Scientist: The starting design is a nanobody against a Clan AA aspartic protease from a Chloroflexota bacterium.

Target: MRNPDGGLEAWVTVPIIDAYGELQLFEAIVDTGFTGWLTLPESDIRRLGLVHAGHRYSITASGNAERFEFYRAWVSWHDQLYWVEVFQSIDQPLLGMELLEGSNVALDAREGGEVIIEEVGSGLAT

Nanobody, numbered sequentially: QVQLQESGGGLVQAGGSLKLSCTASGLSSDIIAMGWFRQIARKKREFVASIAVSVGFTNYLDSVKGRFIISRDDAKNTLYLQMNSLKPEDTAVYYCAASDEGMAVRDPDDYDYWGQGTQVTVSS

Predicted complex (target, then binder):
Amino acid sequence: MRNPDGGLEAWVTVPIIDAYGELQLFEAIVDTGFTGWLTLPESDIRRLGLVHAGHRYSITASGNAERFEFYRAWVSWHDQLYWVEVFQSIDQPLLGMELLEGSNVALDAREGGEVIIEEVGSGLAT
Amino acid sequence: QVQLQESGGGLVQAGGSLKLSCTASGLSSDIIAMGWFRQIARKKREFVASIAVSVGFTNYLDSVKGRFIISRDDAKNTLYLQMNSLKPEDTAVYYCAASDEGMAVRDPDDYDYWGQGTQVTVSS
């Protein structure tokens, strides 16, 4: 899928359980450079009713500390539930390496290309 | 201190039913998941069922779906597993578990508190 600036992005569906116990489907960009679980914009966090869990500070390119809020959410992934950290972002939702752990990720890096994420060992792999 | 105590195990004929109970004491409001695991001697503990405490969402091992029902009575601090249509392969020691930090509900390593286990034996 191409973003508005023409760059290719690998998008996948992430099922998240809201505060009412209902499964809500979200789209997120697969980002192997993000070492966390998930990021969501504030509007999605509020709509889901996610539990605020704290904040972190990170050093920006300018050398200043920035405060990042984080939340917790139940995510349905690989036929089970994960209790994950969700960082508030100002950009598109990201799916990170913590949630990808234990997955085989295959993608066709082209417009309309397929993105396949499978749990390692869900079949006989060789 | 969190303590989990299972009961309700026993001997039953194939096709029969049992209801397991797990009474919890000392649980904090920080418990996010509870579940049932089972173990056949010298094998790894196998996930059976879980419940996400805050939202009531359940998850089951495929081979028990439609036969087993996990439920929780908040007023009694008791977790249940109703086991119906039991098969000889369901024979195991069943453990109650709880997590206050859990990442994956099917992973026994993500559960912090465990009961002592109750034996379930299903004869053919």

How does it sit?

Colleague: Mostly against the target's strands. Binder I32 in CDR1 and A33, A52, V55 and F57 cover a hydrophobic patch formed by target I17, W74, L81 and W83. CDR3 runs alongside target residues 79 to 83, making backbone hydrogen bonds. Structures and effects on binding all come from computation, not experiment. This design is our first template.

Scientist: What does A52L/V105T/R106N do? In CDR2, A52 touches target W74. In CDR3, V105 packs against target W74 and L81 and bonds to Q80 and L81, while R106 bonds to D79 and Q80.

Colleague: It is predicted to be deleterious. No reliable binding pose emerges, so contacts cannot tell us which mutation matters.

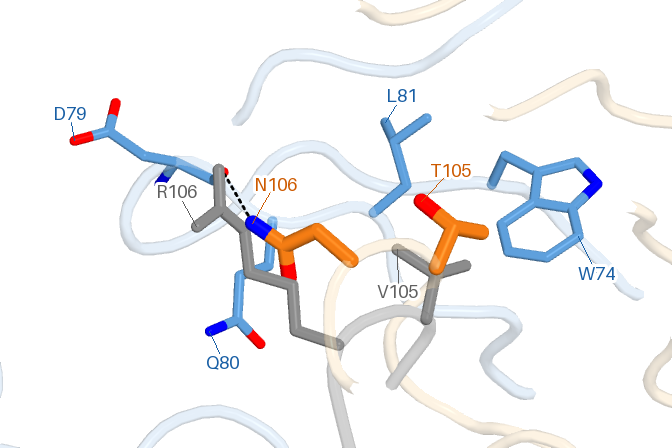
V105T/R106N near target W74, D79, Q80 and L81, with old side chains gray, new ones orange and target residues blue. Each close-up shows one of several predicted models, with close polar atoms joined by dashes; the discussion ignores those that don't recur across predictions.

Scientist: And I32L/A52L/R106N? Binder I32 lies against target W74 and W83.

Colleague: That combination is predicted to be neutral. L32 keeps both tryptophans, L52 also reaches target L81, and N106 still bonds to the D79 backbone. Backbone bonds to Q80 disappear, so gains and losses may cancel. The template stays.

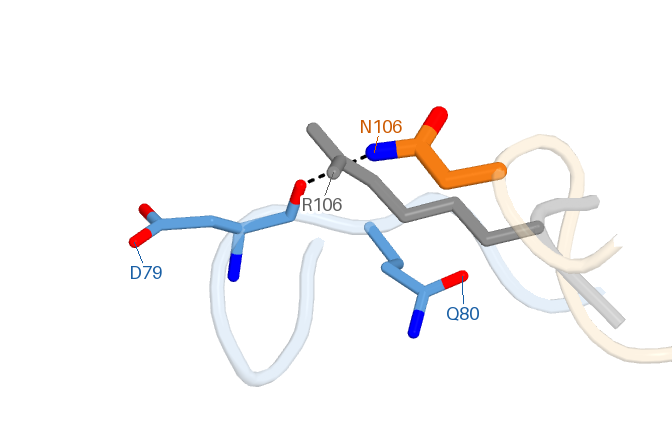
R106N beside target D79 and Q80.

Scientist: What about I32T/A52L/G102P? Binder G102, in CDR3, only grazes target R72 and W83.

Colleague: Predicted binding is much weaker, with no dependable pose. A small, polar threonine may cover the tryptophans poorly, though that mutation is not isolated.

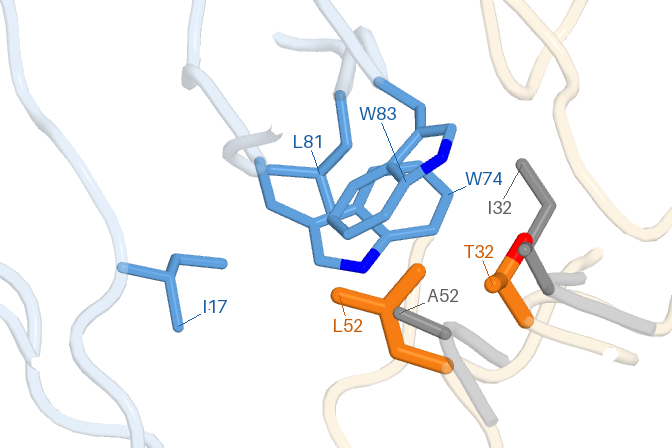
A52L/I32T among target I17, W74, L81 and W83.

Scientist: Take V55A/G102L/R106Y/D107E. Binder V55 rests on target I17, G21 and W74, and D107 just brushes Q80.

Colleague: It is far less likely to bind, by the model. Alanine offers the hydrophobic patch less surface, but without a trustworthy structure the cause remains open.

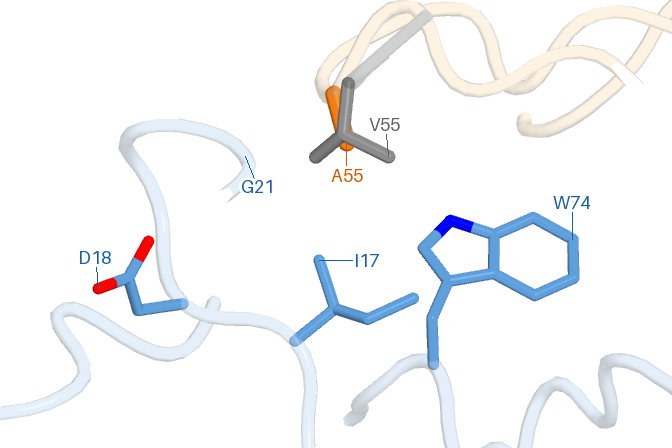
V55A near target I17, G21 and W74.

Scientist: How does F57Y/G102P/M103R fare? F57, in CDR2, covers target I17 and L81. M103, in CDR3, leans on target W37 and pairs backbones with W83.

Colleague: It is a better predicted binder and becomes the template. R103 keeps methionine's contacts and adds packing on target Y82, a hydrogen bond to the E98 backbone and a salt bridge to target E101. Arginine plausibly suits a site with aromatic rings beside acids, having a long stem and a positive tip. P102 packs on target W83 and may stiffen the loop, while Y57 keeps phenylalanine's partners. The binder's own E101 also gains a salt bridge to target R72. The three mutations share the credit.

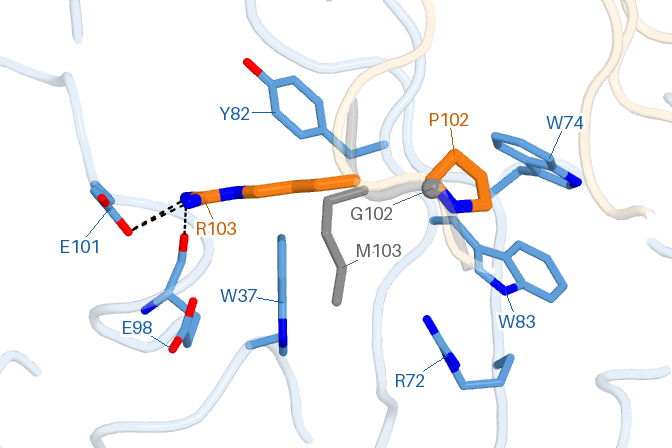
M103R/G102P with target W37, R72, Y82, W83, E98 and E101.

Scientist: On that template, what of I32L/A52L/V105T? All three original residues touch target W74, and V105 also pairs backbones with L81.

Colleague: It is expected to be a much weaker binder. The leucines pack, but T105 now contacts only target Q80. The backbone bonds to L81 and W83 pass from binder 105 and 103 to 104 and 102, and the R72 salt bridge breaks. CDR3 seems to slip by one residue, which probably explains the loss.

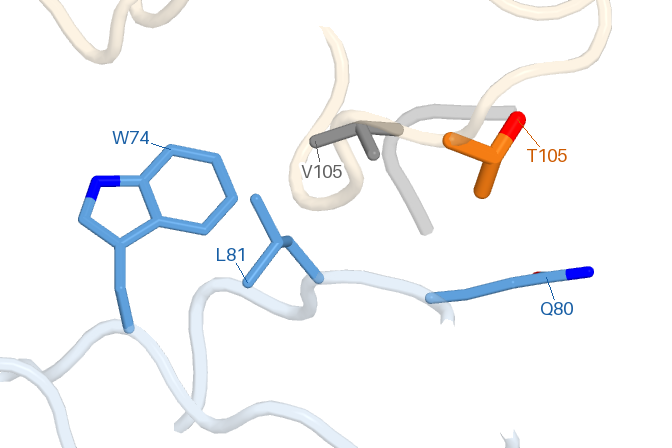
V105T near target W74, Q80 and L81.

Scientist: Consider I31T/I32L/V55N/A104T. Binder I31 has no stable contact and I32 meets the tryptophans. V55 now sits on target I17 and A19, and A104 on Y82.

Colleague: This is predicted to be strongly deleterious, and no convincing complex forms. Asparagine's polar amide may fit badly among V55's nonpolar partners.

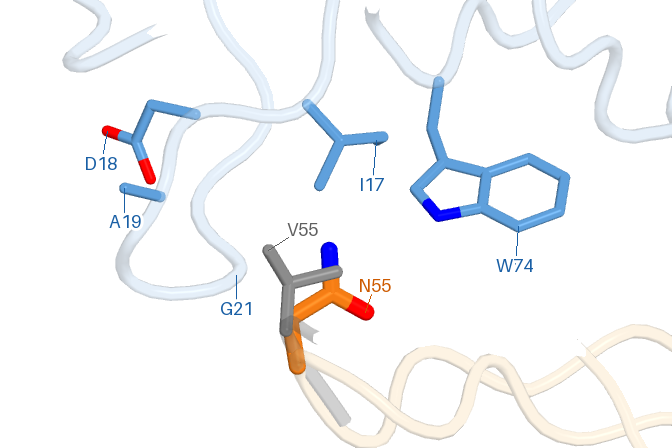
V55N near target I17, A19 and W74.

Scientist: And I32Y/Y57W/V105S/R106Q? Those positions cover target W74 and W83, I17 and L81, and the strand around Q80.

Colleague: Predicted binding is far weaker, and the placement is uncertain. Larger rings might crowd the patch while serine leaves a gap, but no contacts confirm this.

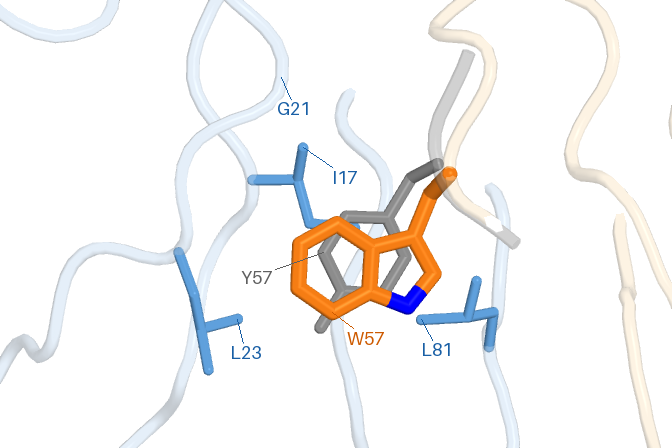
Y57W near target I17, L23 and L81.

Scientist: What happens with I32L/R103L/A104T? Binder R103 spans target W37, Y82, E98 and E101, with its neighbour A104 also on Y82.

Colleague: The design is a much poorer predicted binder. L103 retains the aromatic packing and the W83 backbone bond but loses both glutamates, suggesting that the charge matters. T104 gains a hydrogen bond to target Q80, yet binder 105 and 106 lose theirs, and L32 leaves W74.

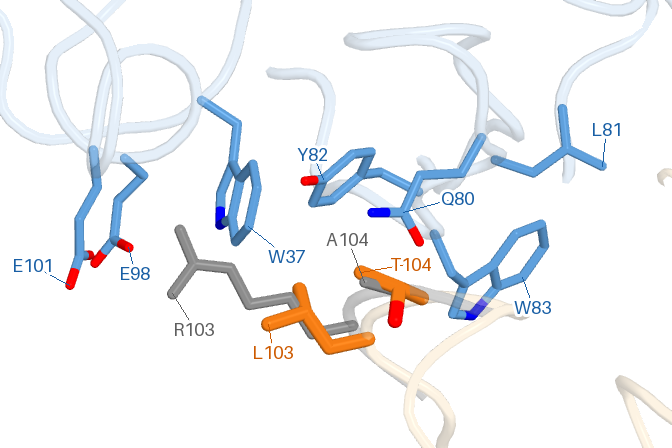
R103L/A104T with target W37, Q80, Y82, E98 and E101.

Scientist: How about Y57F/R103D/A104I/R106K? That alters the ring on target I17 and L81, the salt bridge to target E101, and the contacts with Y82, D79 and Q80.

Colleague: By the model, it is much less likely to bind. No pose is credible, though aspartate at 103 would presumably repel target E98 and E101.

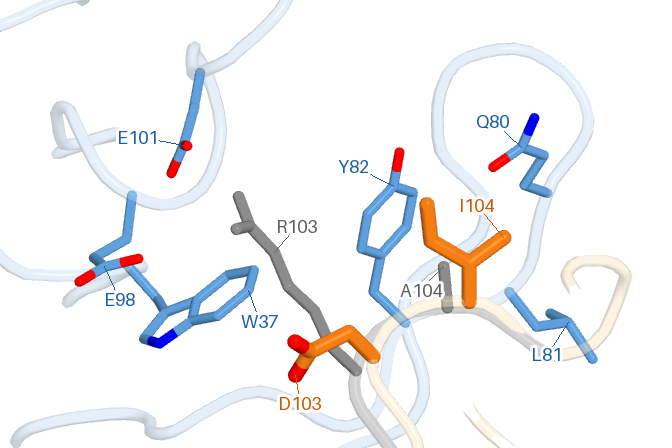
R103D/A104I near target Y82, E98 and E101.

Scientist: What does I32M/V55L/R106K give? I32 and V55 sit on the hydrophobic patch, and R106 holds target D79 and Q80.

Colleague: Although chemically conservative, it is predicted to be highly deleterious. Side-chain shape may matter, but there is no reliable structure to check.

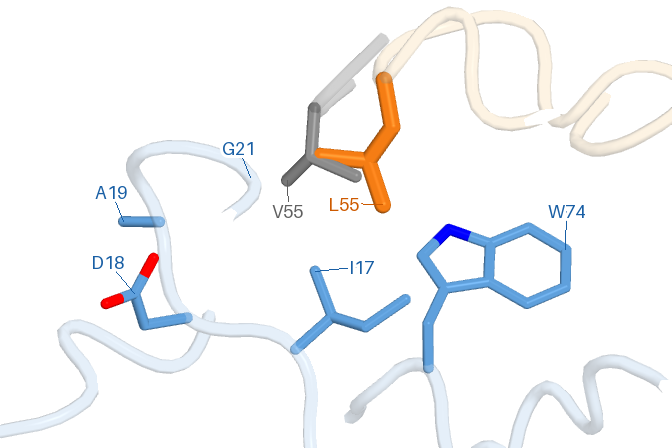
V55L near target I17, A19 and W74.

Scientist: Take I32L/A52L/V55N/R106N, which combines the earlier neutral set with a mutation of the valine on target I17 and A19.

Colleague: Predicted binding is much weaker. N55 gives up both partners and touches target G21 instead. L32 loses W74, and P102 moves from W83 to W74. Lost hydrophobic packing at 55 is a likely cause, but the template has changed since the neutral result, so V55N is not isolated.

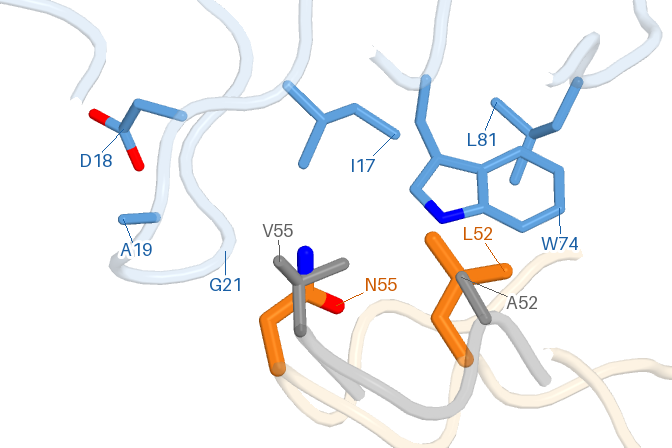
V55N/A52L near target I17, A19, G21, W74 and L81.

Scientist: And I32F/V55I/E101W? Besides the two patch positions, this replaces the binder glutamate paired with target R72.

Colleague: We expect a far weaker binder, and its pose is unresolved. Tryptophan cannot make that salt bridge, and all three side chains grow, so crowding may contribute.

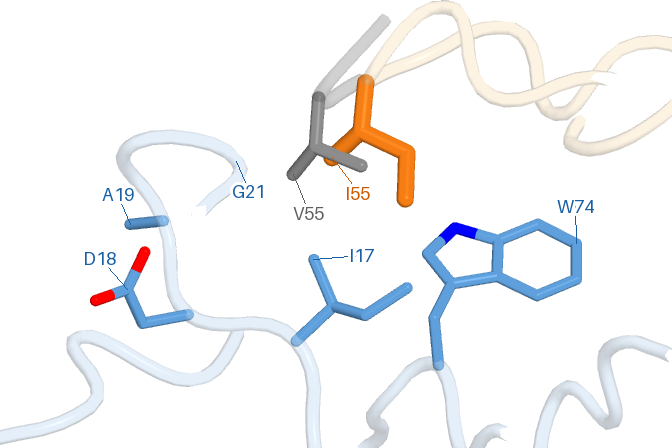
V55I near target I17, A19 and W74.

Scientist: What about E101G/V105T/R106N? Binder E101 holds target R72, V105 packs on W74 and L81, and R106 bonds to D79 and Q80.

Colleague: It is a far poorer predicted binder. G101 has no lasting contact, T105 shifts to target Q80 and Y82, and R103 loses its backbone bond with W83. Trading a salt bridge for flexible glycine may let CDR3 slide out of place.

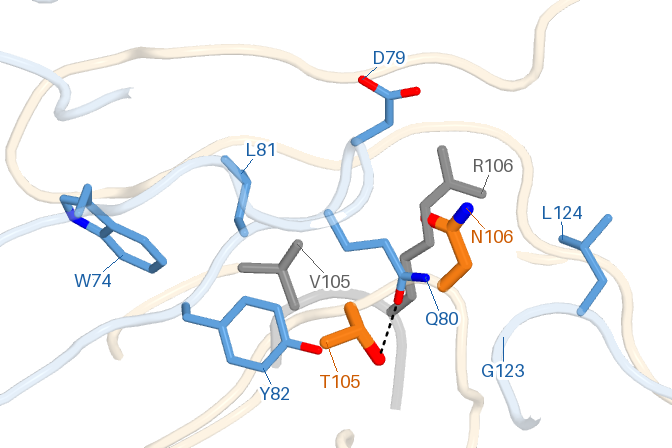
V105T/R106N near target W74, Q80, L81 and Y82.

Scientist: And I31T/A104T/V105T/R106N? Binder I31 makes no steady contact, while residues 104 to 106 follow the target strand from Y82 to D79.

Colleague: It is predicted to be beneficial and becomes the template. T104 keeps target Y82 and hydrogen bonds to Q80 and the L81 backbone. T105, similar to valine in shape, keeps W74, L81 and the backbone pairing. N106 merely packs on Q80, and T31 remains uninvolved. Binder R103 adds a salt bridge to target E98, and N59 bonds to the D79 backbone. Each mutation also appears in poorer designs, so context seems decisive. Here T104's hydroxyl may help hold the loop where T105 fits.

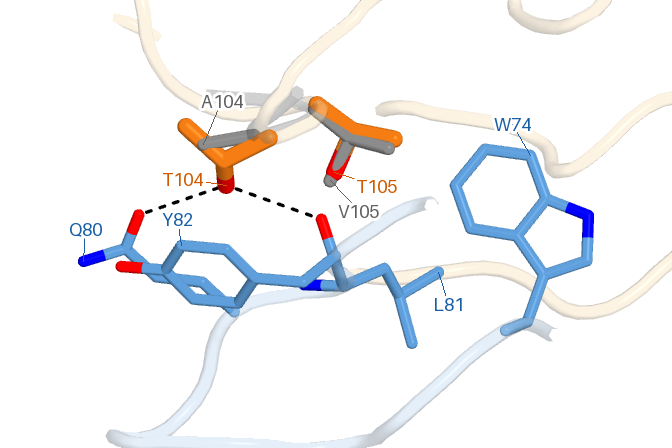
V105T/A104T with target W74, Q80, L81 and Y82.

Scientist: Which design is best overall?

Colleague: That one, carrying I31T/F57Y/G102P/M103R/A104T/V105T/R106N. Its predicted binding is far stronger than the starting design's, although confidence in the modelled interface is only moderate.

Final sequence: QVQLQESGGGLVQAGGSLKLSCTASGLSSDTIAMGWFRQIARKKREFVASIAVSVGYTNYLDSVKGRFIISRDDAKNTLYLQMNSLKPEDTAVYYCAASDEPRTTNDPDDYDYWGQGTQVTVSS

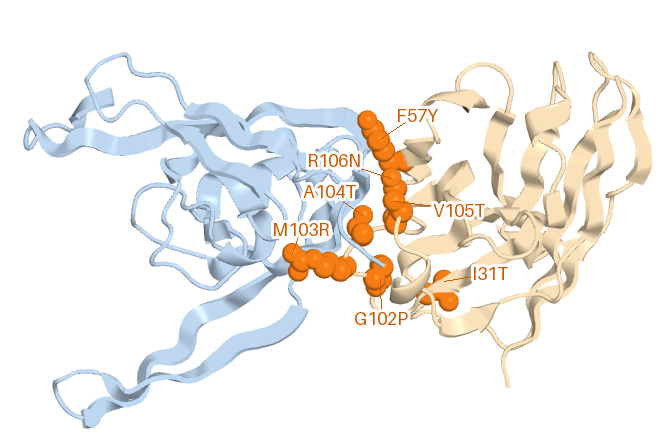
The final complex, with the target pale blue, the binder pale orange and side chains that differ from the start as orange spheres.

Scientist: So what does this target want from a binder?

Colleague: The predictions favor close-fitting cover for target I17, W74, L81 and W83, supplied by binder I32, A52, V55, an aromatic Y57 and P102. They favor complementary charges, with binder E101 facing target R72 and R103 reaching past W37 and Y82 to target E98 and E101. They also favor CDR3 backbone pairing, 103 with target W83 and 105 with L81, supported by a small hydrogen-bonding residue at 104 and valine or threonine at 105. Position 106 can do without arginine.

They disfavor designs that shift this pairing, replace V55, put polar or aromatic residues at 32, or remove the template's charges at binder 101 and 103. Since mutations always come in groups, these are inferences about combinations.